# Design review: an antibody Fv against a bacterial phage protein

## The starting design and how it sat

The starting design was an antibody Fv set against the strands and loops of a phage protein from bacteria, with one edge reaching a helix. All structures and changes in binding described here were computed, and none was measured.

Target sequence, possibly one domain of the protein: MKEIIKEIVSTSKRYKVQVIKRNDGFYTTEVFAWFEDYGYEYWAPIKQGLSLIDTENHAISIAIEHLKVYSGESD

Starting design: VH: QVQLVQSGAEVKKPGASVKVSCKASGYTFRDYITHWVRQAPGQGLEWMGYIDPGHGNTKYNEKFRGKATMTSDTSASTAYMELSSLRSDDTAVYYCARLDIGGVDGVYWGQGTTVTVSS VL: DIVMTQSPSTLSASVGDRVTITCKASQDIFDDLAWYQQKPGKAPKLLISDATNLQSGVPSRFSGSGSGTEFTLTISSLQPDDFATYFCQQYYLLPYTFGQGTKLEIK

Binder residues carry H: for the heavy chain or L: for the light chain, and target residues have no prefix. Numbering is sequential along each chain and follows no antibody scheme.

In CDR-H1, H:Ile33 lay against Phe26, Leu52, Ile53 and Asp54, while H:Asp31 reached the helix at Ile62. CDR-H2 gathered around Asp54, and CDR-H3 met Arg22 and the strand residues Gln48 and Gly49. The light chain covered Asn23, Asp24 and Phe26 with CDR-L3 and touched Met1 with CDR-L1. Each candidate was made from and compared with the parent sequence, meaning the best design up to that point.

## CDR-L3 and CDR-H3 at Arg22, Asp24 and Gln48

L:Tyr96Val replaced a CDR-L3 tyrosine that rested on Asp24 and hydrogen-bonded to it. The candidate was a poorer predicted binder and was set aside. No reliable pose emerged, but valine has neither the reach nor the hydroxyl of tyrosine, so loss of the Asp24 contact was a plausible cause.

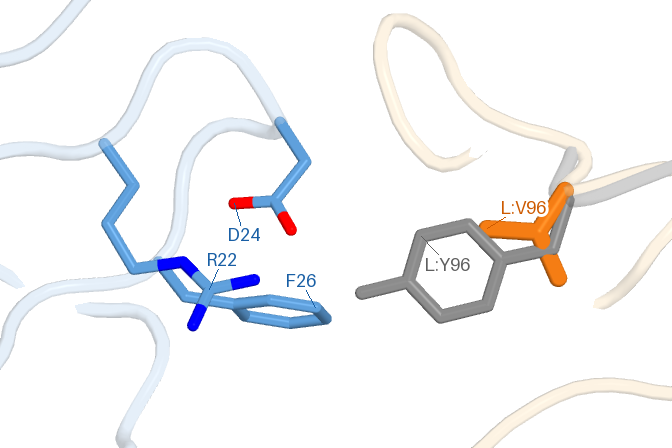
L:Tyr96Val laid onto the parent's pose near Arg22, Asp24 and Phe26, with the old side chain gray, the new one orange and target residues blue. Here and below, any dashes link polar atoms that lie close in one sampled model; the text follows the consensus of the predictions, so the two can differ.

In CDR-H3, H:Asp100Phe changed an aspartate that formed a salt bridge with Arg22. Predicted binding was poorer, and the aspartate stayed. The complex could not be modelled with confidence. A large aromatic ring may have been hard to fit into this partly polar site, so the lost charge was not necessarily the cause.

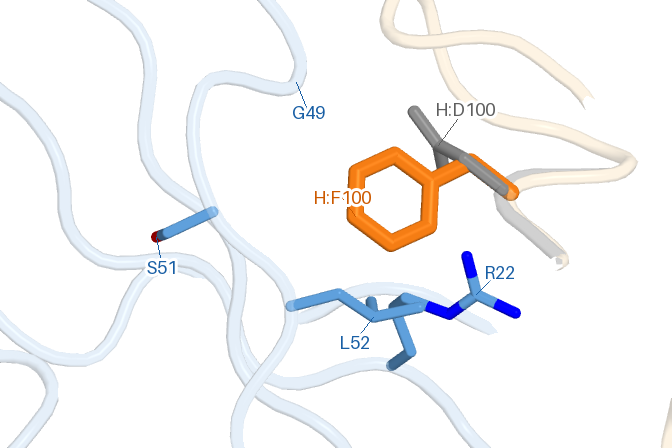
H:Asp100Phe laid onto the parent's pose, with Arg22, Gly49, Ser51 and Leu52.

Further along that loop, H:Val104Asp exchanged a valine lying against Gln48 and Gly49. The result was a far better predicted binder, which became the parent sequence. The aspartate contacted Lys47 and Gln48 and hydrogen-bonded to the Gln48 backbone through both its main chain and its side chain. Elsewhere, H:Asp31 gained a hydrogen bond to His58. A short polar residue probably anchored the loop to this strand in a way that valine's hydrocarbon side chain could not.

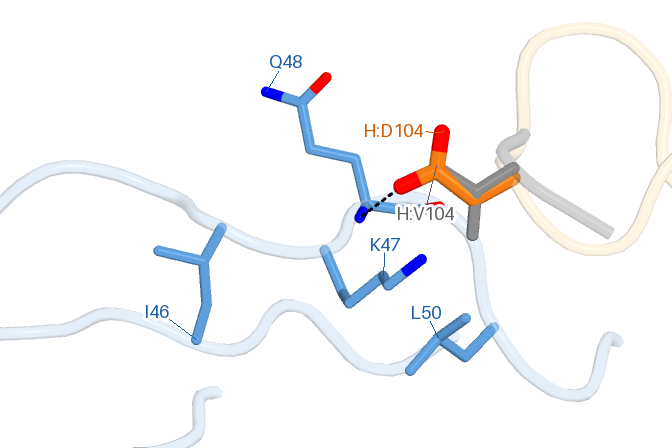
H:Val104Asp beside Ile46, Lys47, Gln48 and Leu50, with the old binder laid onto the new pose.

## The rim, from Thr55 to Met1

H:His55Ser altered a CDR-H2 histidine that by then leaned on Thr55. This made a better predicted binder, and the serine was carried forward. It formed a hydrogen bond to Asp54, and H:Ile33 regained contact with Leu52. A small hydroxyl donor seemed to suit the target's carboxylate better than the larger ring did.

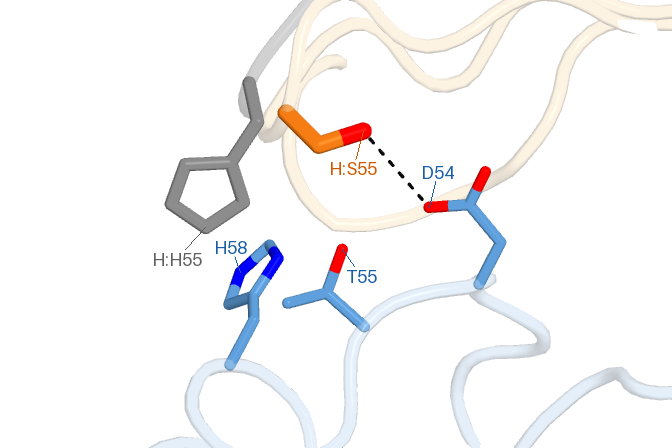
H:His55Ser with Asp54, Thr55 and His58.

H:Tyr32His + L:Phe30Asp changed a CDR-H1 tyrosine resting on Ser51 and a CDR-L1 phenylalanine that no longer had a consistent target contact. The candidate was a better predicted binder, so both substitutions entered the parent sequence. H:His32 stayed against Ser51, and L:Asp30 only grazed Met1. The Leu52 backbone gained a hydrogen bond to the H:Asp31 backbone and lost one to H:Asp100. Closer pairing with CDR-H1 may have helped, but neither substitution was tested alone.

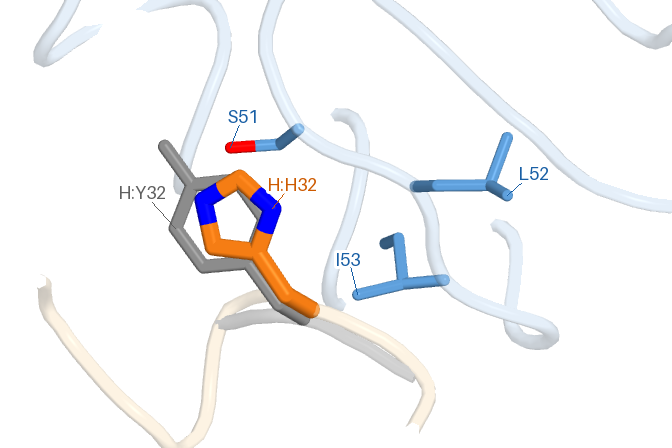
H:Tyr32His with Ser51, Leu52 and Ile53.

L:Tyr92Asp replaced a CDR-L3 tyrosine that lay against Asn23 and used its backbone to hydrogen-bond with Asn23 and Asp24. Predicted binding was about the same, and the parent sequence stood. The aspartate kept the backbone bond to Asp24 and bonded to Asn23 through its side chain, which suggested that the ring was dispensable.

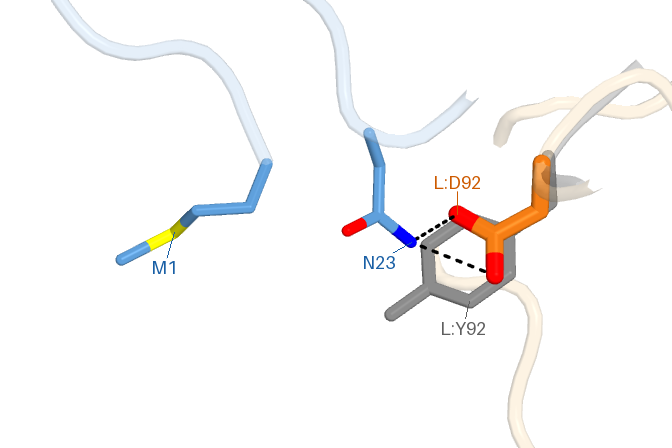
L:Tyr92Asp with Met1 and Asn23.

## The heavy chain along Gln48 to Asp54 and the helix

H:Asp52Phe removed a CDR-H2 aspartate that touched Ile53 and Asp54 and hydrogen-bonded to the Asp54 backbone, despite lying near that residue's negative charge. It gave a poorer predicted binder and was dropped. Phenylalanine contacted Ile53, Asp54 and His58 but made no hydrogen bond. H:Asp31 also lost its bonds to Leu52 and His58, and H:Ile33 came away from Ile53. The lost bonds and the disturbance to CDR-H1 apparently outweighed any relief of charge repulsion.

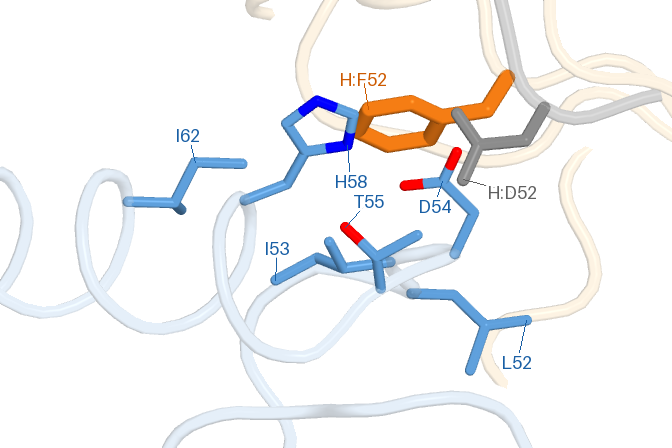
H:Asp52Phe among Leu52, Ile53, Asp54, Thr55, His58 and Ile62.

H:Ile33Met varied the CDR-H1 isoleucine that nestled against Phe26, Leu52 and Ile53 and paired with the Leu52 backbone. The candidate was neither a better nor a poorer predicted binder, and it was not kept. Methionine touched the same hydrophobic patch, but the backbone bonds from H:33 and H:Asp31 to Leu52 disappeared, as did the contact of H:His35 with Phe26. New hydrogen bonds, from H:Asp100 to the Leu52 backbone and from the H:Ile101 backbone to Arg22, may have compensated.

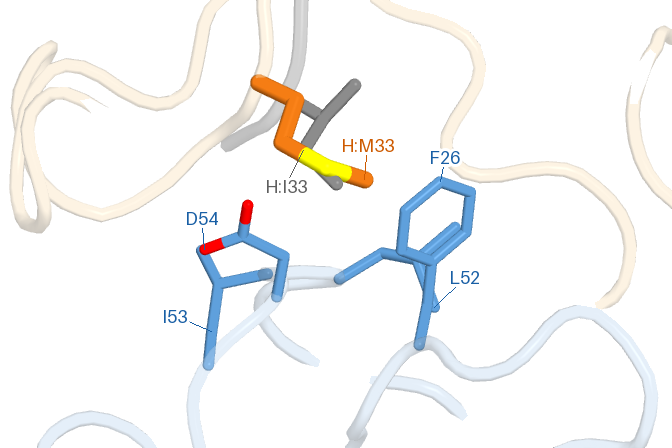
H:Ile33Met with Phe26, Leu52, Ile53 and Asp54.

Nearby, H:Arg30Thr shortened an arginine that only brushed Ile53 and His58. Modelled binding hardly moved, so the arginine remained. Threonine was just as loosely engaged with those residues, implying that neither length nor positive charge mattered much here.

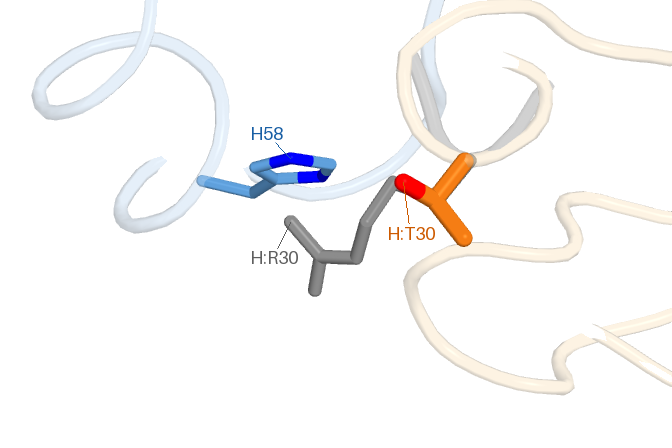
H:Arg30Thr near His58.

H:Ile33Val trimmed a carbon from the isoleucine set against Phe26, Leu52 and Ile53. This produced a comparable predicted binder and left the parent sequence unchanged. Valine preserved those contacts and the backbone bond to Leu52, so a smaller branched hydrophobic residue appeared sufficient.

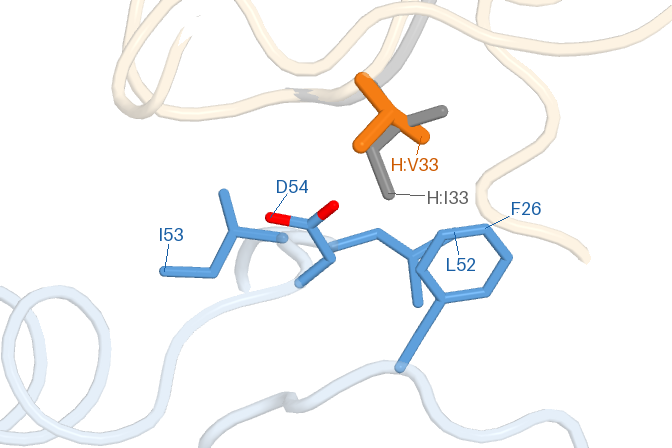
H:Ile33Val with Phe26, Leu52, Ile53 and Asp54.

H:Asp52His + H:Asp104Val replaced the aspartates that hydrogen-bonded to the backbones of Asp54 and Gln48, respectively. The pair made a far poorer predicted binder and was rejected. H:His52 touched Asp54, and H:Val104 touched Gln48, Gly49 and Leu50, but neither formed a hydrogen bond to the target. H:Asp31 lost its hold on Leu52, His58 and Ile62. The earlier comparison of valine and aspartate at H:104 made that reversal a likely contributor, while the histidine's share remained unknown.

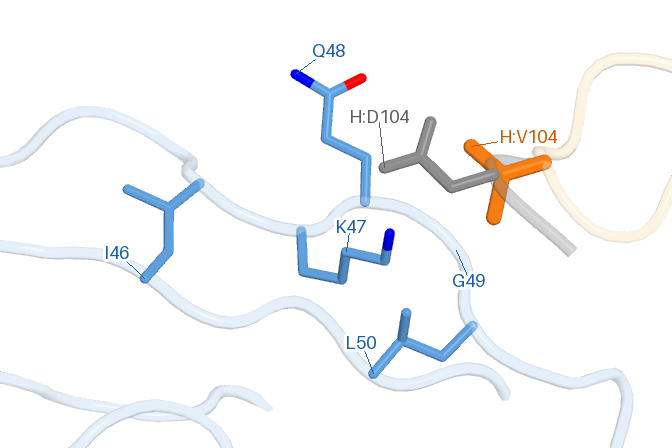
H:Asp104Val along Ile46, Lys47, Gln48, Gly49 and Leu50.

## CDR-L3 and the heavy chain around Asn23, Phe26 and Gln48

L:Tyr91Gln exchanged a CDR-L3 tyrosine in only marginal contact with Arg22 and Asp24. A poorer predicted binder resulted, and the tyrosine was retained. Glutamine made equally faint contact, so the direct interactions did not explain the decline. In CDR-H3, H:Asp105 lost its contact with Leu50 and its bond to the Ser51 backbone, while the H:Ile101 backbone gained a bond to Arg22. The tyrosine may have helped hold that neighbouring loop in position.

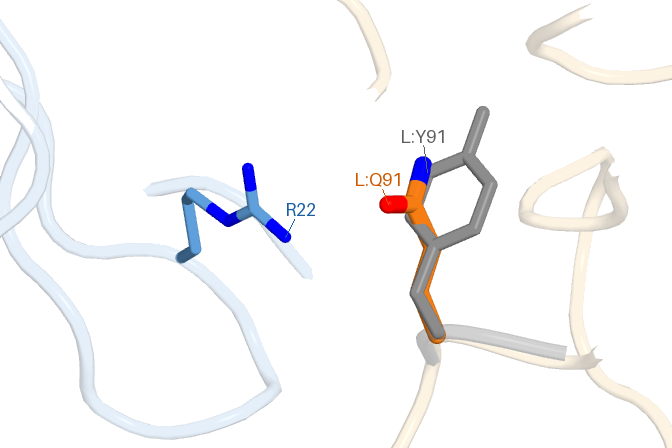
L:Tyr91Gln near Arg22.

L:Tyr92Trp enlarged the residue that rested on Asn23 and bonded through its backbone to Asn23 and Asp24. As a predicted binder, the candidate was roughly level with the parent sequence and did not replace it. Tryptophan kept all those interactions and also reached Met1, a contact at the target's terminus that seemed to add little.

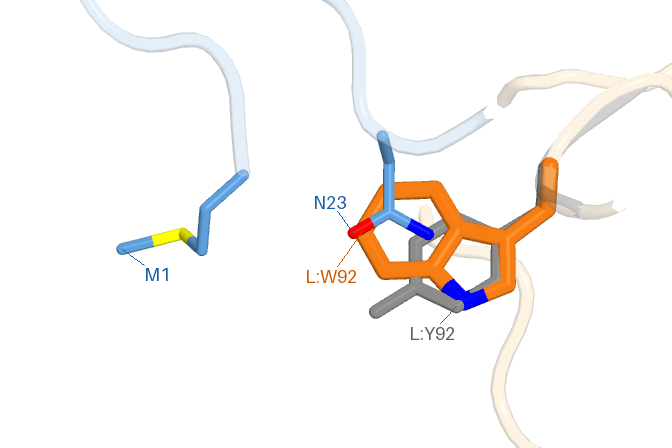
L:Tyr92Trp with Met1 and Asn23.

H:Ile33Asn + H:Asp104Glu changed both the isoleucine on the Phe26, Leu52 and Ile53 patch and the aspartate bonded to the Gln48 backbone. This was a far poorer predicted binder, and neither substitution was kept. There was no trustworthy pose to inspect. Asparagine may have been too polar for the hydrophobic patch, or glutamate too long for the backbone bond, but their effects could not be separated.

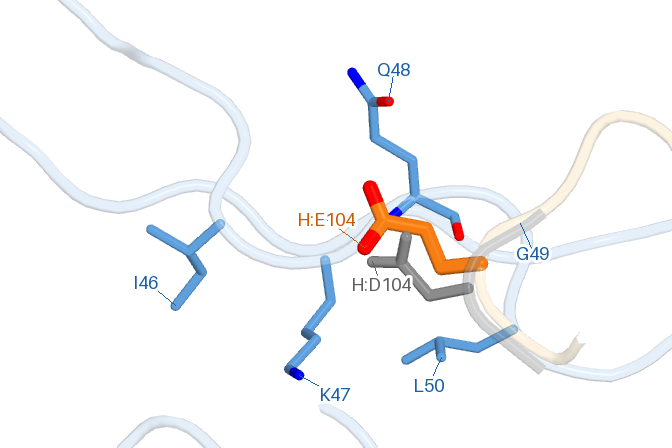
H:Asp104Glu laid onto the parent's pose along Ile46 to Leu50.

H:Asp100Asn + L:Tyr92His altered an aspartate that now lay against Leu52, without its original salt bridge, and the tyrosine engaging Asn23 and Asp24. Predicted binding was essentially unchanged, and the parent sequence stayed. H:Asn100 hydrogen-bonded to the Gly49 backbone. L:His92 kept the tyrosine's contacts and added a side-chain bond to Asn23, while H:Asp31 lost its backbone bond to Leu52. A charge at H:100 seemed unnecessary in this setting, although the two substitutions could have offset each other.

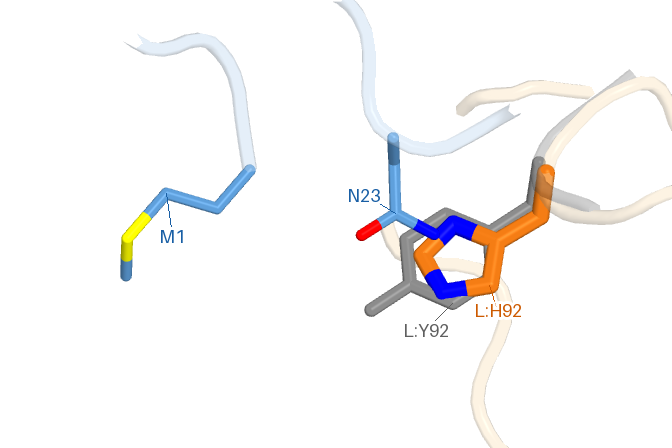
L:Tyr92His with Met1 and Asn23.

H:Ile33Trp + L:Tyr92His combined that same change beside Asn23 and Asp24 with replacement of the isoleucine touching Phe26, Leu52 and Ile53. The combination was a far poorer predicted binder and was discarded. Its placement on the target was too uncertain to assign contacts. Because L:His92 had been tolerated in the previous pair, crowding by tryptophan was the likelier cause, though no candidate isolated it.

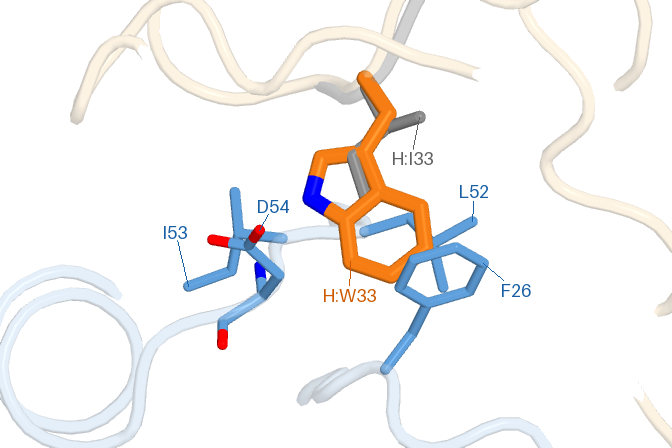
H:Ile33Trp laid onto the parent's pose, with Phe26, Leu52, Ile53 and Asp54.

## The interface as a whole

The highest-ranked design carried H:Tyr32His + H:His55Ser + H:Val104Asp + L:Phe30Asp. It was a far better predicted binder than the starting design, and its interface was modelled with confidence.

Final design: VH: QVQLVQSGAEVKKPGASVKVSCKASGYTFRDHITHWVRQAPGQGLEWMGYIDPGSGNTKYNEKFRGKATMTSDTSASTAYMELSSLRSDDTAVYYCARLDIGGDDGVYWGQGTTVTVSS VL: DIVMTQSPSTLSASVGDRVTITCKASQDIDDDLAWYQQKPGKAPKLLISDATNLQSGVPSRFSGSGSGTEFTLTISSLQPDDFATYFCQQYYLLPYTFGQGTKLEIK

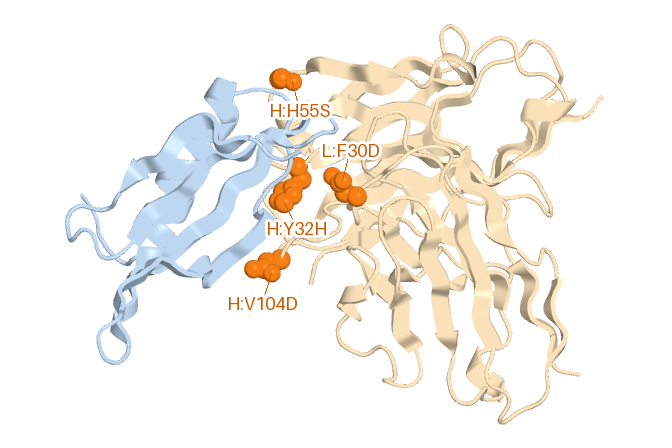
The final complex, with the target pale blue, the binder pale orange and side chains that differ from the start as orange spheres.

The predictions favored a binder that hydrogen-bonded to the target's backbone from Gln48 to Asp54. Aspartate at H:104, facing Gln48, was the clearest preference, and H:Asp105, H:Asp31, H:Ile33 and H:Asp52 continued the bonding along that stretch. Beside Asp54, the small donor serine was preferred to histidine at H:55, where it joined H:Tyr50 and H:Asn57. H:His32 and L:Asp30 were favored as a pair.

The Phe26, Leu52 and Ile53 patch suited a moderately sized hydrophobic residue at H:33, whether isoleucine, valine or methionine, with H:His35 and L:Leu94 also covering Phe26. Tyrosine was preferred at L:96, against Asp24, and at L:91, despite little direct contact. L:92, which bonded mainly through its backbone, tolerated varied side chains, and H:30 accepted threonine.

The predictions argued against phenylalanine at H:52 or H:100, valine at H:104 or L:96, and glutamine at L:91. On the weaker evidence of paired substitutions, they also discouraged asparagine or tryptophan at H:33, histidine at H:52 and glutamate at H:104.